# Mutating a nanobody against a bacterial nucleotidyltransferase

The target is a bacterial nucleotidyltransferase: MKKDPRVYLLHIRDALSCIERYTKKGEASFFSDEKTQDAVIYNLAIIGEAVKKLPKSLREEYASIPWKKIAGMRDVVIHDYDSTEIPKIWNVVHRDLPVLRETIEKLLEEHPSKE

The starting nanobody, numbered sequentially rather than by an antibody scheme: QVQLQESGGGLVQPGGSLRLSCAASGFTKEVLYEYWVRQAPEKGLEWVSTIPDSDGATYYKDSVKGRFTVSRDNAKNTLYLQMNSLKPEDAAQYYCARLVDDPERDTYTTYRGQGTQVTVSS

A model of the two together, with the target as the first chain:
């Protein structure tokens, strides 16, 4: 059970980078492009899973991050995804992920690689 | 206590028009998006059109772009979908929906009405 939290932080950072690349054309393009929607959803599931594996103390230290909303995206995506959730997904990408990016970069600085 | 009530569906010929309305009441939390989805028989829900709460930009699924117009009357707390040049493939149950920020549950909540039927027949 005890893994270096840096592993999960790197998974989150990599998935954030994918989402940012896929959504750089903006909101209108996202709502009309099903392939982009699917790619973003896949990477949100990766983020949600990795967030669930972060130590609770790390998540509590950064309470301004909506950890439950982000982790919950995995459950929506995995269990009952349909196209009606597209506005929710974009809202997470647009409003929540930039704050998460900033926090992940700080956490990576605070948890440097061992060796 | 929150309520979304769709109306304005009906039977129309191909090429015809309908205007759907969605009256909202009881919402006290921040509404992030208002949108329309539809469901044809034995199919899943399909996103149709969205208006964000904040800036009047509107987004449409490619198959309805140029034919459908979403709008909002803030004084009446009512969302509209003007549907022109209707095709048989537009026949469906149409639902309005709201995405709401629910800070008490630390989540986003989607509310959806009971829907209104649009039938297109020649």
């Amino acid at each position: 059970m005890k893994k270096d939290p840096r592993v999960y932080l790197l998974h989150i950072r990599d998935a954030l980078s994918c989402i940012e690349r896929y959504t750089k054309k903006g909101e209108a393009s996202f709502f009309s492009d099903e392939k982009t929607q699917d790619a973003v959803i896949y990477n949100l599931a990766i983020i949600g899973e990795a967030v669930k594996k972060l130590p609770k103390s790390l998540r509590e230290e950064y309470a301004s991050i909506p950890w439950k909303k982000i982790a919950g995206m995995r459950d929506v995506v995995i269990h009952d995804y349909d196209s009606t959730e597209i506005p929710k997904i974009w809202n997470v990408v647009h409003r929540d992920l930039p704050v998460l990016r900033e926090t992940i970069e700080k956490l990576l600085e605070e948890h440097p690689s061992k060796e | 206590q929150v309520q979304l009530q769709e109306s304005g569906g009906g039977l129309v010929q191909p090429g015809g028009s309908l205007r759907l309305s969605c009256a909202a009441s009881g919402f006290t939390k921040e509404v992030l998006y208002e949108y329309w989805v539809r469901q044809a028989p034995e199919k899943g829900l399909e996103w149709v059109s969205t208006i964000p709460d904040s800036d009047g930009a509107t987004y449409y699924k490619d198959s309805v772009k140029g034919r459908f117009t979403v709008s909002r009357d803030n004084a009446k707390n009512t969302l509209y979908l003007q549907m022109n040049s209707l095709k048989p493939e537009d026949a469906a149950q149409y639902y309005c929906a709201r995405l709401v920020d629910d800070p008490e549950r630390d989540t986003y909540t989607t509310y959806r009405g009971q829907g209104t039927q649009v039938t297109v027949s020649s």

Every structure and every effect on binding here comes from computational prediction, and none has been measured.

## 1. D55T + T107I

Binder D55, in CDR2, has no consistent contact with the target, and T107, in CDR3, only grazes target K69. Predicted binding verdict: improved over the start, so this mutant becomes the current lead.

I107 packs against target K68, while T55 just brushes target E27. Isoleucine plausibly suits the hydrocarbon stretch of a lysine side chain, but the two mutations arrive together and neither can claim the gain alone.

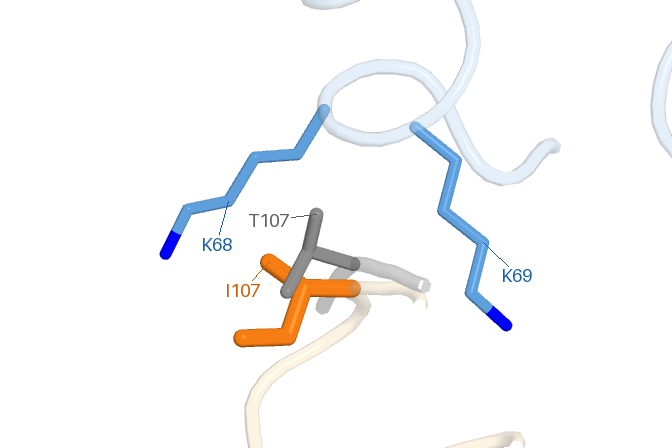
T107I beside target K68 and K69, with the old side chain gray, the new one orange and the target residues blue. Here and below, any dashes link polar atoms that lie close in one sampled model; the text follows the consensus of the predictions, so the two can differ.

## 2. Y33S + D106W

Binder Y33, in CDR1, rests against target P87 and N91, and D106, in CDR3, against target K68. Predicted affinity decreases relative to the current lead, so both mutations are dropped.

S33 hardly reaches P87, and W106 lies on target S64 and P66 instead of K68. Two hydrogen bonds also go, from the binder's R105 backbone to K68 and from its Y108 to N91. Either the missing ring or a disturbed CDR3 could be responsible.

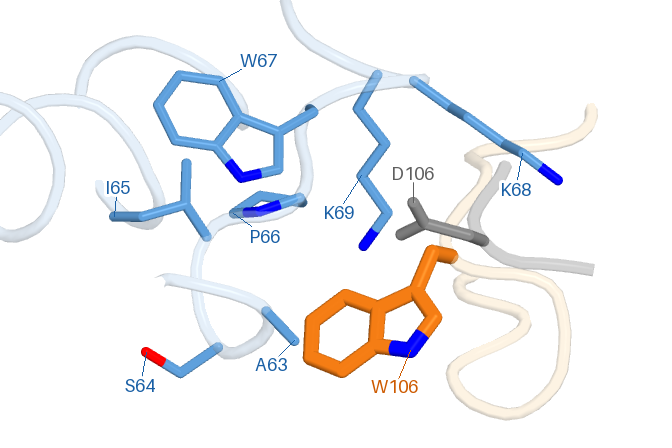
D106W with the target stretch from A63 to K69.

## 3. Y33L + Y35H

Both of these CDR1 tyrosines contact target P87. Y33 also touches target N91, and Y35 hydrogen-bonds to the backbone of target T84. On a quick pass, the pair seems to hurt predicted binding badly, and the lead stands.

The mutant cannot be placed on the target with confidence, so there are no new contacts to read. Shrinking two neighboring aromatics may leave P87 poorly covered, though their effects cannot be separated here.

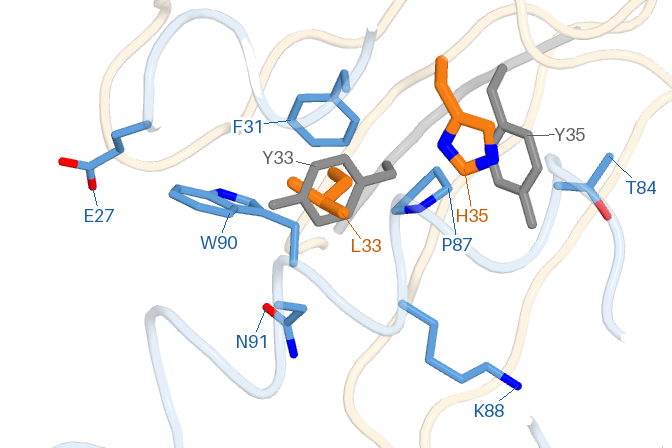
Y33L and Y35H with target residues including T84, P87 and N91.

## 4. D101Q

Binder D101, in CDR3, forms a salt bridge with target K69. The computed binding verdict on D101Q: worsened. The lead keeps its aspartate.

Q101 only skims target K69 and R95. Binder D106 picks up a salt bridge to K69, but Y108 loses its packing on target K88. Glutamine is polar but neutral, so the likely lesson is that a negative charge matters at this particular spot.

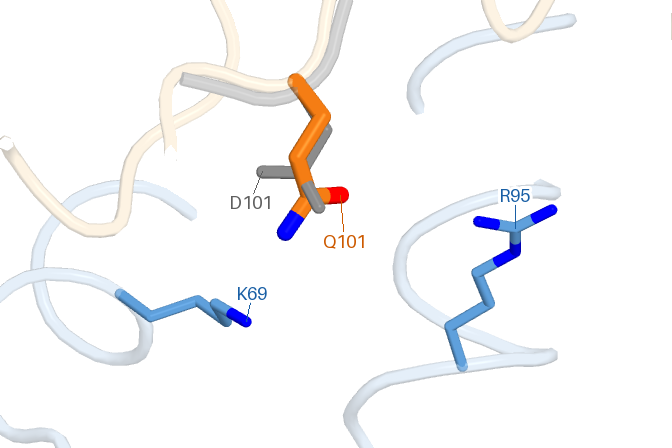
D101Q with target K69 and R95.

## 5. Y33Q

Binder Y33, which leans on target P87 and N91, now changes alone. Against the current lead, modelled affinity decreases, and the mutation is set aside.

Q33 still touches P87 and adds a hydrogen bond to N91. Meanwhile binder Y108 loses its own bond to N91, and I107 comes off target K68. A flexible amide is probably a poor replacement for the broad, rigid face of a ring.

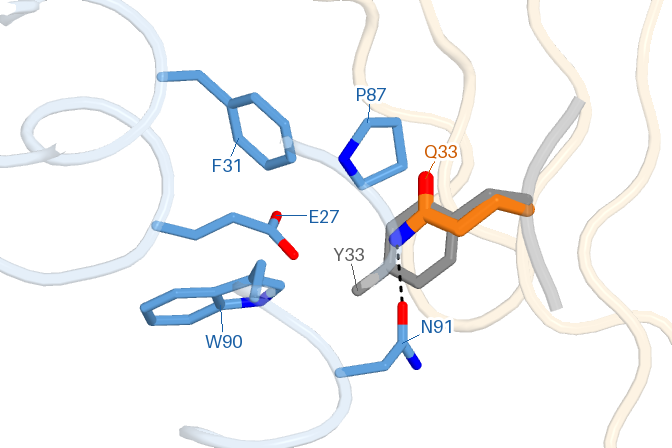
Y33Q among target E27, F31, P87, W90 and N91.

## 6. Y108N

Binder Y108, in CDR3, nestles among target K69, K88, N91 and V92 and hydrogen-bonds to N91 and D96. At a glance, Y108N seems to hurt predicted binding, so tyrosine stays.

N108 makes only glancing contact with K69 and N91. The loop's other residues suffer too, as D101 loses its salt bridge and R105 and I107 let go of target K68. This suggests that the tyrosine both fills its own site and positions the rest of CDR3.

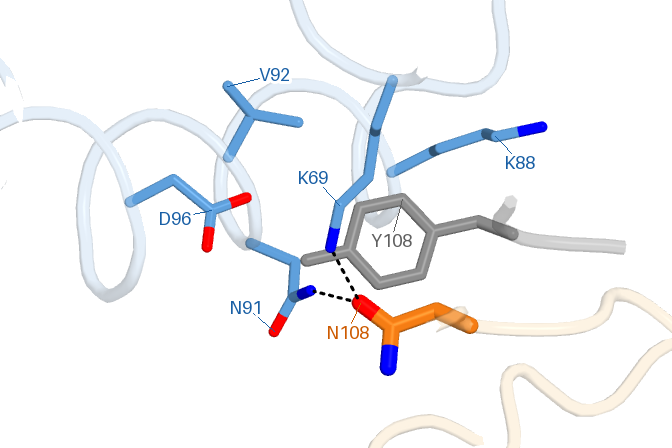
Y108N with target K69, K88, N91, V92 and D96.

## 7. P52S

Binder P52, in CDR2, makes marginal contact with target E27. Binding verdict for P52S, as predicted: improved. This mutant is the new lead.

S52 touches E27 just as lightly, so its own contacts don't explain the gain. The visible change is at binder Y33, which trades packing on target N91 for packing on E27. Removing proline's backbone constraint may let the neighboring ring settle better.

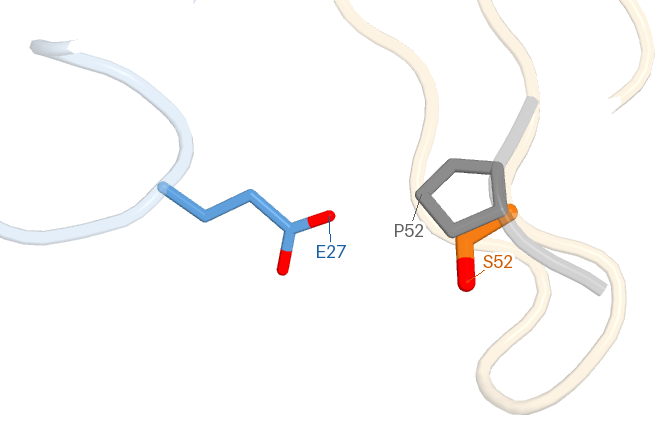
P52S near target E27.

## 8. T110Y

Binder T110, in CDR3, sits against target T84 and hydrogen-bonds to target E85. Expected affinity following T110Y falls far below that of the current lead, which is retained.

Y110 contacts both residues but makes no hydrogen bond to E85. Binder L99 also loses target N91, and I107 loses target K68. The ring is probably too bulky for this position and displaces other parts of CDR3.

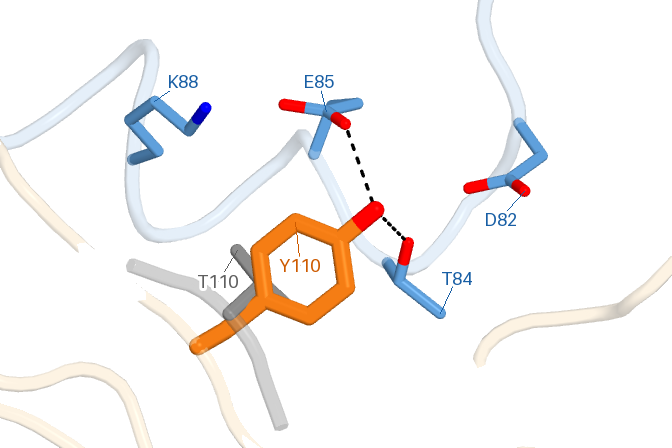
T110Y with target D82, T84, E85 and K88.

## 9. Y33L

In the current lead, binder Y33 is surrounded by target E27, F31, P87 and W90, with hydrogen bonds to E27 and W90. Quick read on Y33L: it seems to hurt modelled binding severely, and it is not kept.

No reliable binding arrangement emerges. Leucine is hydrophobic, but it lacks tyrosine's reach, flat face and hydroxyl, which this site appears to use. Y33L could therefore account for mutant 3 on its own, leaving the effect of Y35H unknown.

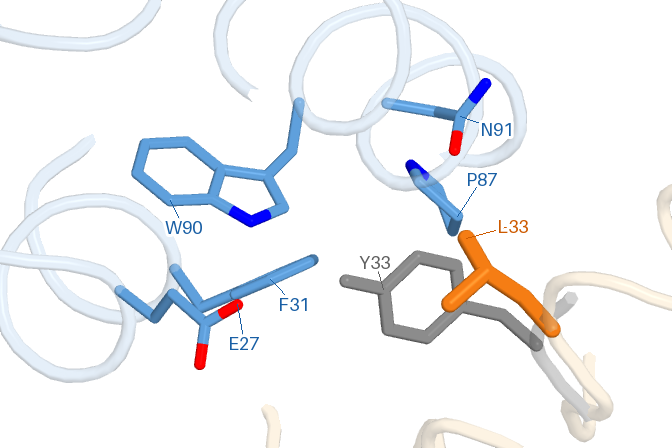
Y33L with target E27, F31, P87, W90 and N91.

## 10. Y33K + D106E

Binder Y33 has those same four partners, and D106 lies against target K68. Predicted verdict on binding: greatly worsened. Neither mutation carries forward.

The complex is again too uncertain for contacts to be assigned. Lysine might in principle pair with target E27, but a charged, flexible chain likely fits poorly among F31, P87 and W90. D106E is the milder change chemically, though its share is not isolated.

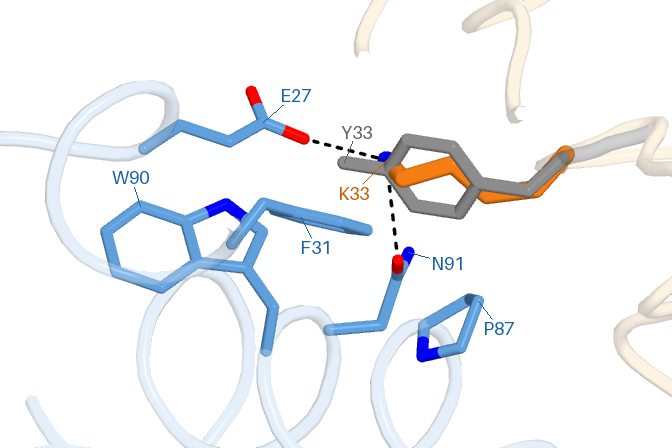
Y33K with target E27, F31, P87, W90 and N91.

## 11. K29G + Y35M

In CDR1, binder K29 has no lasting target contact, while Y35 covers target T84 and P87 and hydrogen-bonds to the T84 backbone. With the current lead as reference, computed affinity increases, and both mutations are carried forward.

M35 keeps the packing without the hydrogen bond, and G29 has no steady contact either. Binder V37 now reaches T84, and D106 forms a salt bridge with target K69. Methionine may adapt well to this surface, or glycine may relax the loop, but the pair doesn't tell us which matters.

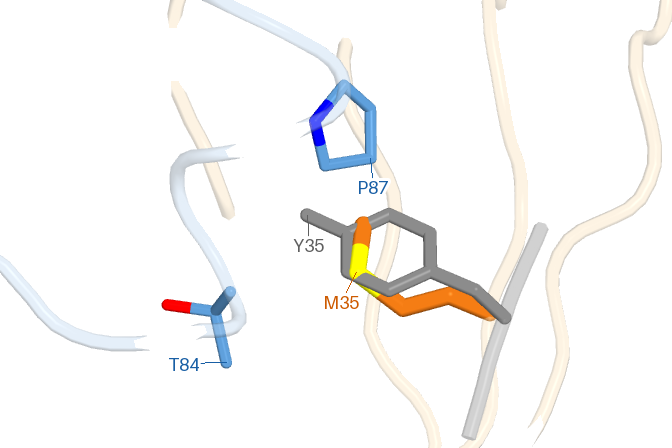
Y35M beside target T84 and P87.

## 12. Y33L

In this lead, binder Y33 hydrogen-bonds to target E27 and packs with E27, F31, P87 and W90. A quick pass suggests that Y33L hurts predicted binding heavily here too, so Y33 remains.

Once more there is no trustworthy placement on the target. The changes at binder positions 29 and 35 apparently do nothing to ease the dependence on this tyrosine.

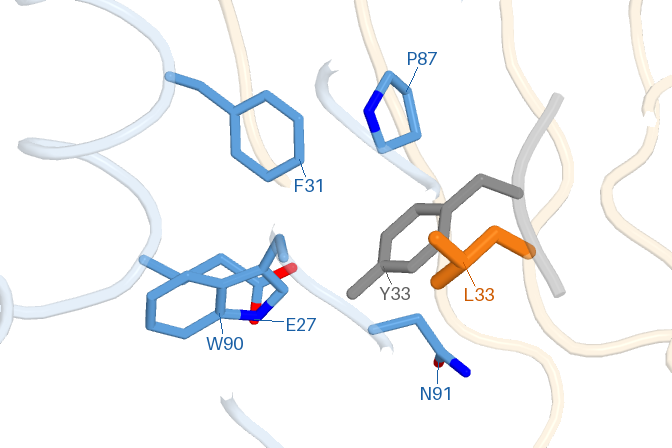
Y33L amid target E27, F31, P87, W90 and N91.

## 13. I107M + Y108N

Binder I107 rests on target K68. Y108 contacts target K69, K88, V92 and D96, with hydrogen bonds to N91 and D96 and a backbone one to K88. Modelled binding verdict: worsened, leaving the lead unchanged.

M107 merely grazes K69, and N108 keeps only a hydrogen bond to N91. Both salt bridges to K69 disappear, as does binder R105's backbone bond to K68. The resemblance to mutant 6 points to Y108N, although I107M may contribute.

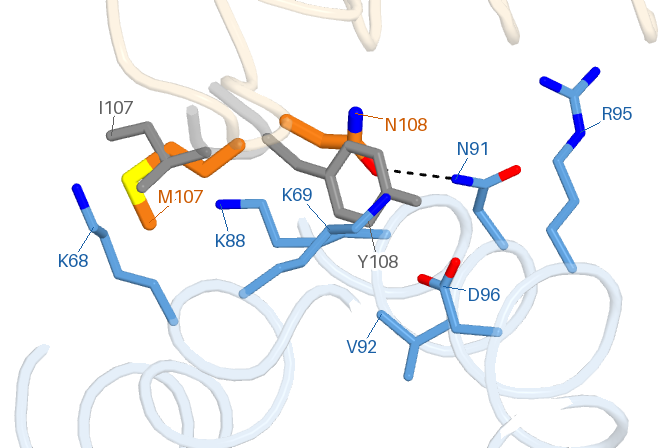
I107M and Y108N with target residues including K68, K69, K88, N91 and D96.

## 14. D106E + T110R

Binder D106 pairs with target K69, while T110 touches target T84 and hydrogen-bonds to E85. Predicted affinity drops sharply from the current lead, and the pair is discarded.

R110 looks well connected, with hydrogen bonds to T84 and a salt bridge to E85. However, E106 only brushes target K68 and K69, binder M35 loses T84, and I107 loses K68. Taken with T110Y, this suggests that position 110 has little room for a large side chain, even one of complementary charge. D106E may add to the cost.

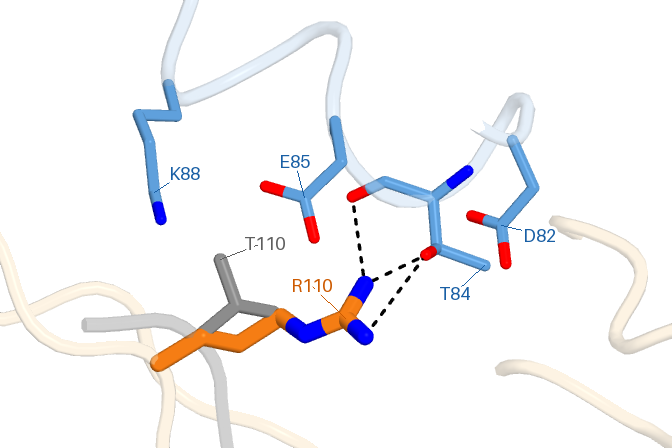
T110R with target D82, T84, E85 and K88.

## 15. Y59F

Binder Y59, in CDR2, lies across target E27, A28 and F31 and hydrogen-bonds to E27. On a quick look, Y59F seems binding-neutral in the prediction, and the lead keeps tyrosine.

F59 preserves all three packing contacts and gives up only the hydrogen bond. The ring seems to do the useful work, with the hydroxyl adding little.

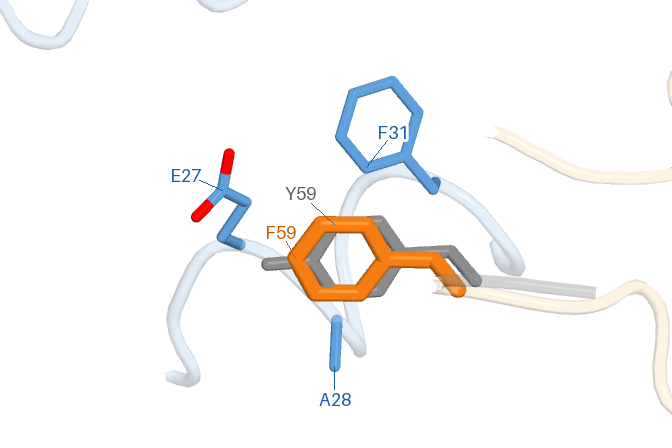
Y59F with target E27, A28 and F31.

## 16. M35Y + P103E

Binder M35 sits on target T84 and P87, and P103, in CDR3, has no regular target partner. Computed binding verdict: steady. The lead stays as it is.

Y35 regains its hydrogen bond to the T84 backbone, while E103 finds no stable partner. Binder Y33, V37 and T50 lose packing on target E27, T84 and F31, respectively, which may offset that bond. Either residue seems workable at position 35, a reason not to credit mutant 11 to methionine alone.

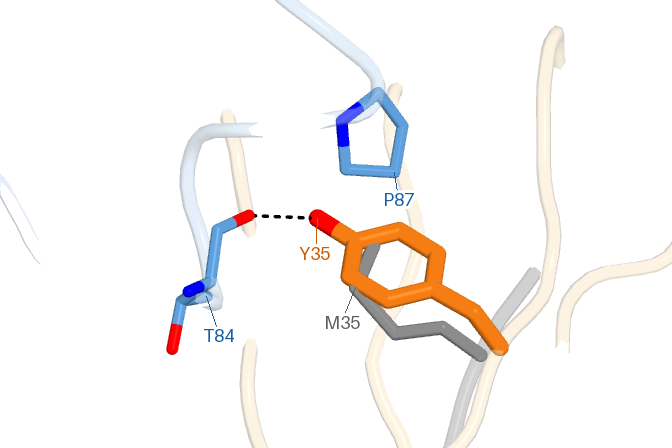
M35Y beside target T84 and P87.

## 17. Y33L + D106Q

Binder Y33 occupies its site among target E27, F31, P87 and W90, and D106 is salt-bridged to target K69. Affinity is expected to decrease greatly from the current lead, so neither mutation is adopted.

The predicted complex is too unreliable to interpret. D106Q removes the charge needed for the salt bridge, but Y33L alone already causes a large loss in this background, so we learn little about position 106.

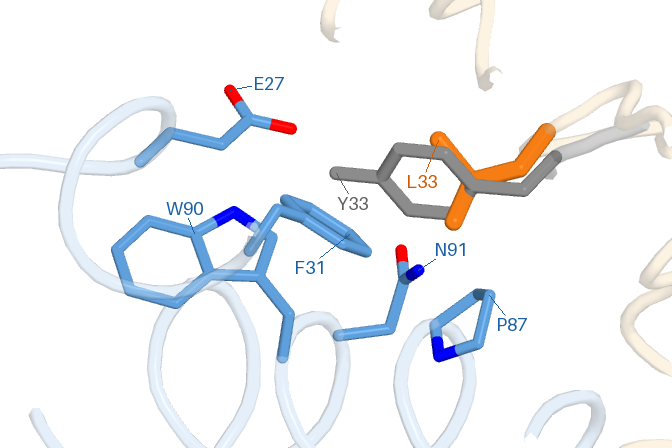
Y33L shown with target E27, F31, P87, W90 and N91.

## 18. Y59H + I107D

Binder Y59 spans target E27, A28 and F31, with a hydrogen bond to E27, and I107 leans on target K68. Quick pass on the pair: it seems to hurt predicted binding, and the lead holds.

H59 keeps the packing but not the hydrogen bond. D107 leaves K68 and scarcely touches target K69, while binder D106 loses its salt bridge. Since Y59F sheds the same hydrogen bond harmlessly, I107D is the likelier cause, though histidine's smaller, more polar ring could also matter.

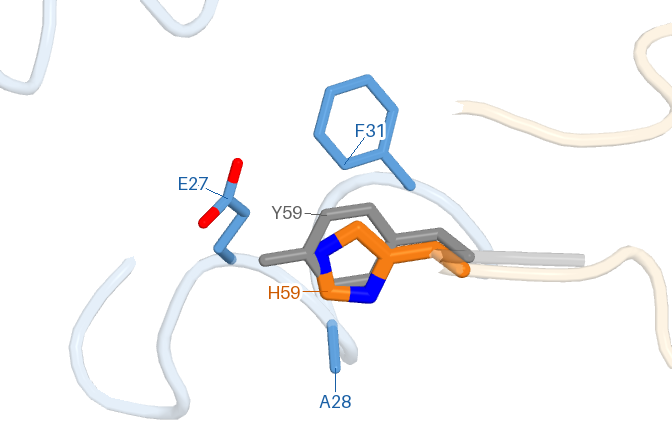
Y59H with target E27, A28 and F31.

## The best design and what this target wants

The best design is mutant 11, which carries K29G + Y35M + P52S + D55T + T107I. It is predicted to bind far better than the start, with a confidently modelled interface.

Its sequence: QVQLQESGGGLVQPGGSLRLSCAASGFTGEVLYEMWVRQAPEKGLEWVSTISDSTGATYYKDSVKGRFTVSRDNAKNTLYLQMNSLKPEDAAQYYCARLVDDPERDIYTTYRGQGTQVTVSS

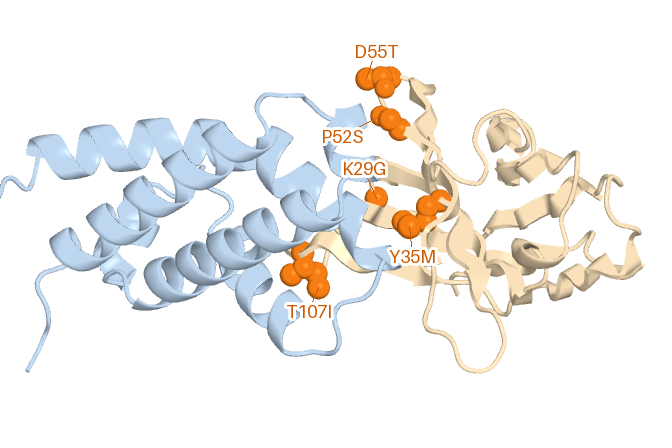
The final complex, with the target pale blue, the binder pale orange and the side chains that differ from the start as orange spheres.

The predictions favor two tyrosine anchors on the binder. Y33 sits among the target's helical residues E27, F31, P87 and W90, and Y108 engages target K69, K88, N91, V92 and D96. Every mutant that replaces either one fares worse.

Facing target K68 and K69, they favor a negative charge at binder position 101. Aspartate at 106 and isoleucine at 107 also look useful, though those positions only change alongside others. Binder T110 suits target T84 and E85, apparently because it is small and polar. Elsewhere in the binder, position 59 accepts tyrosine or phenylalanine, position 35 seems to accept methionine or tyrosine, and serine is preferred over proline at 52.

They disfavor shrinking the anchors, neutralizing D101 or adding bulk at 110. A new hydrogen bond or salt bridge is no guarantee of better predicted binding, especially when the surrounding loops lose contacts in exchange.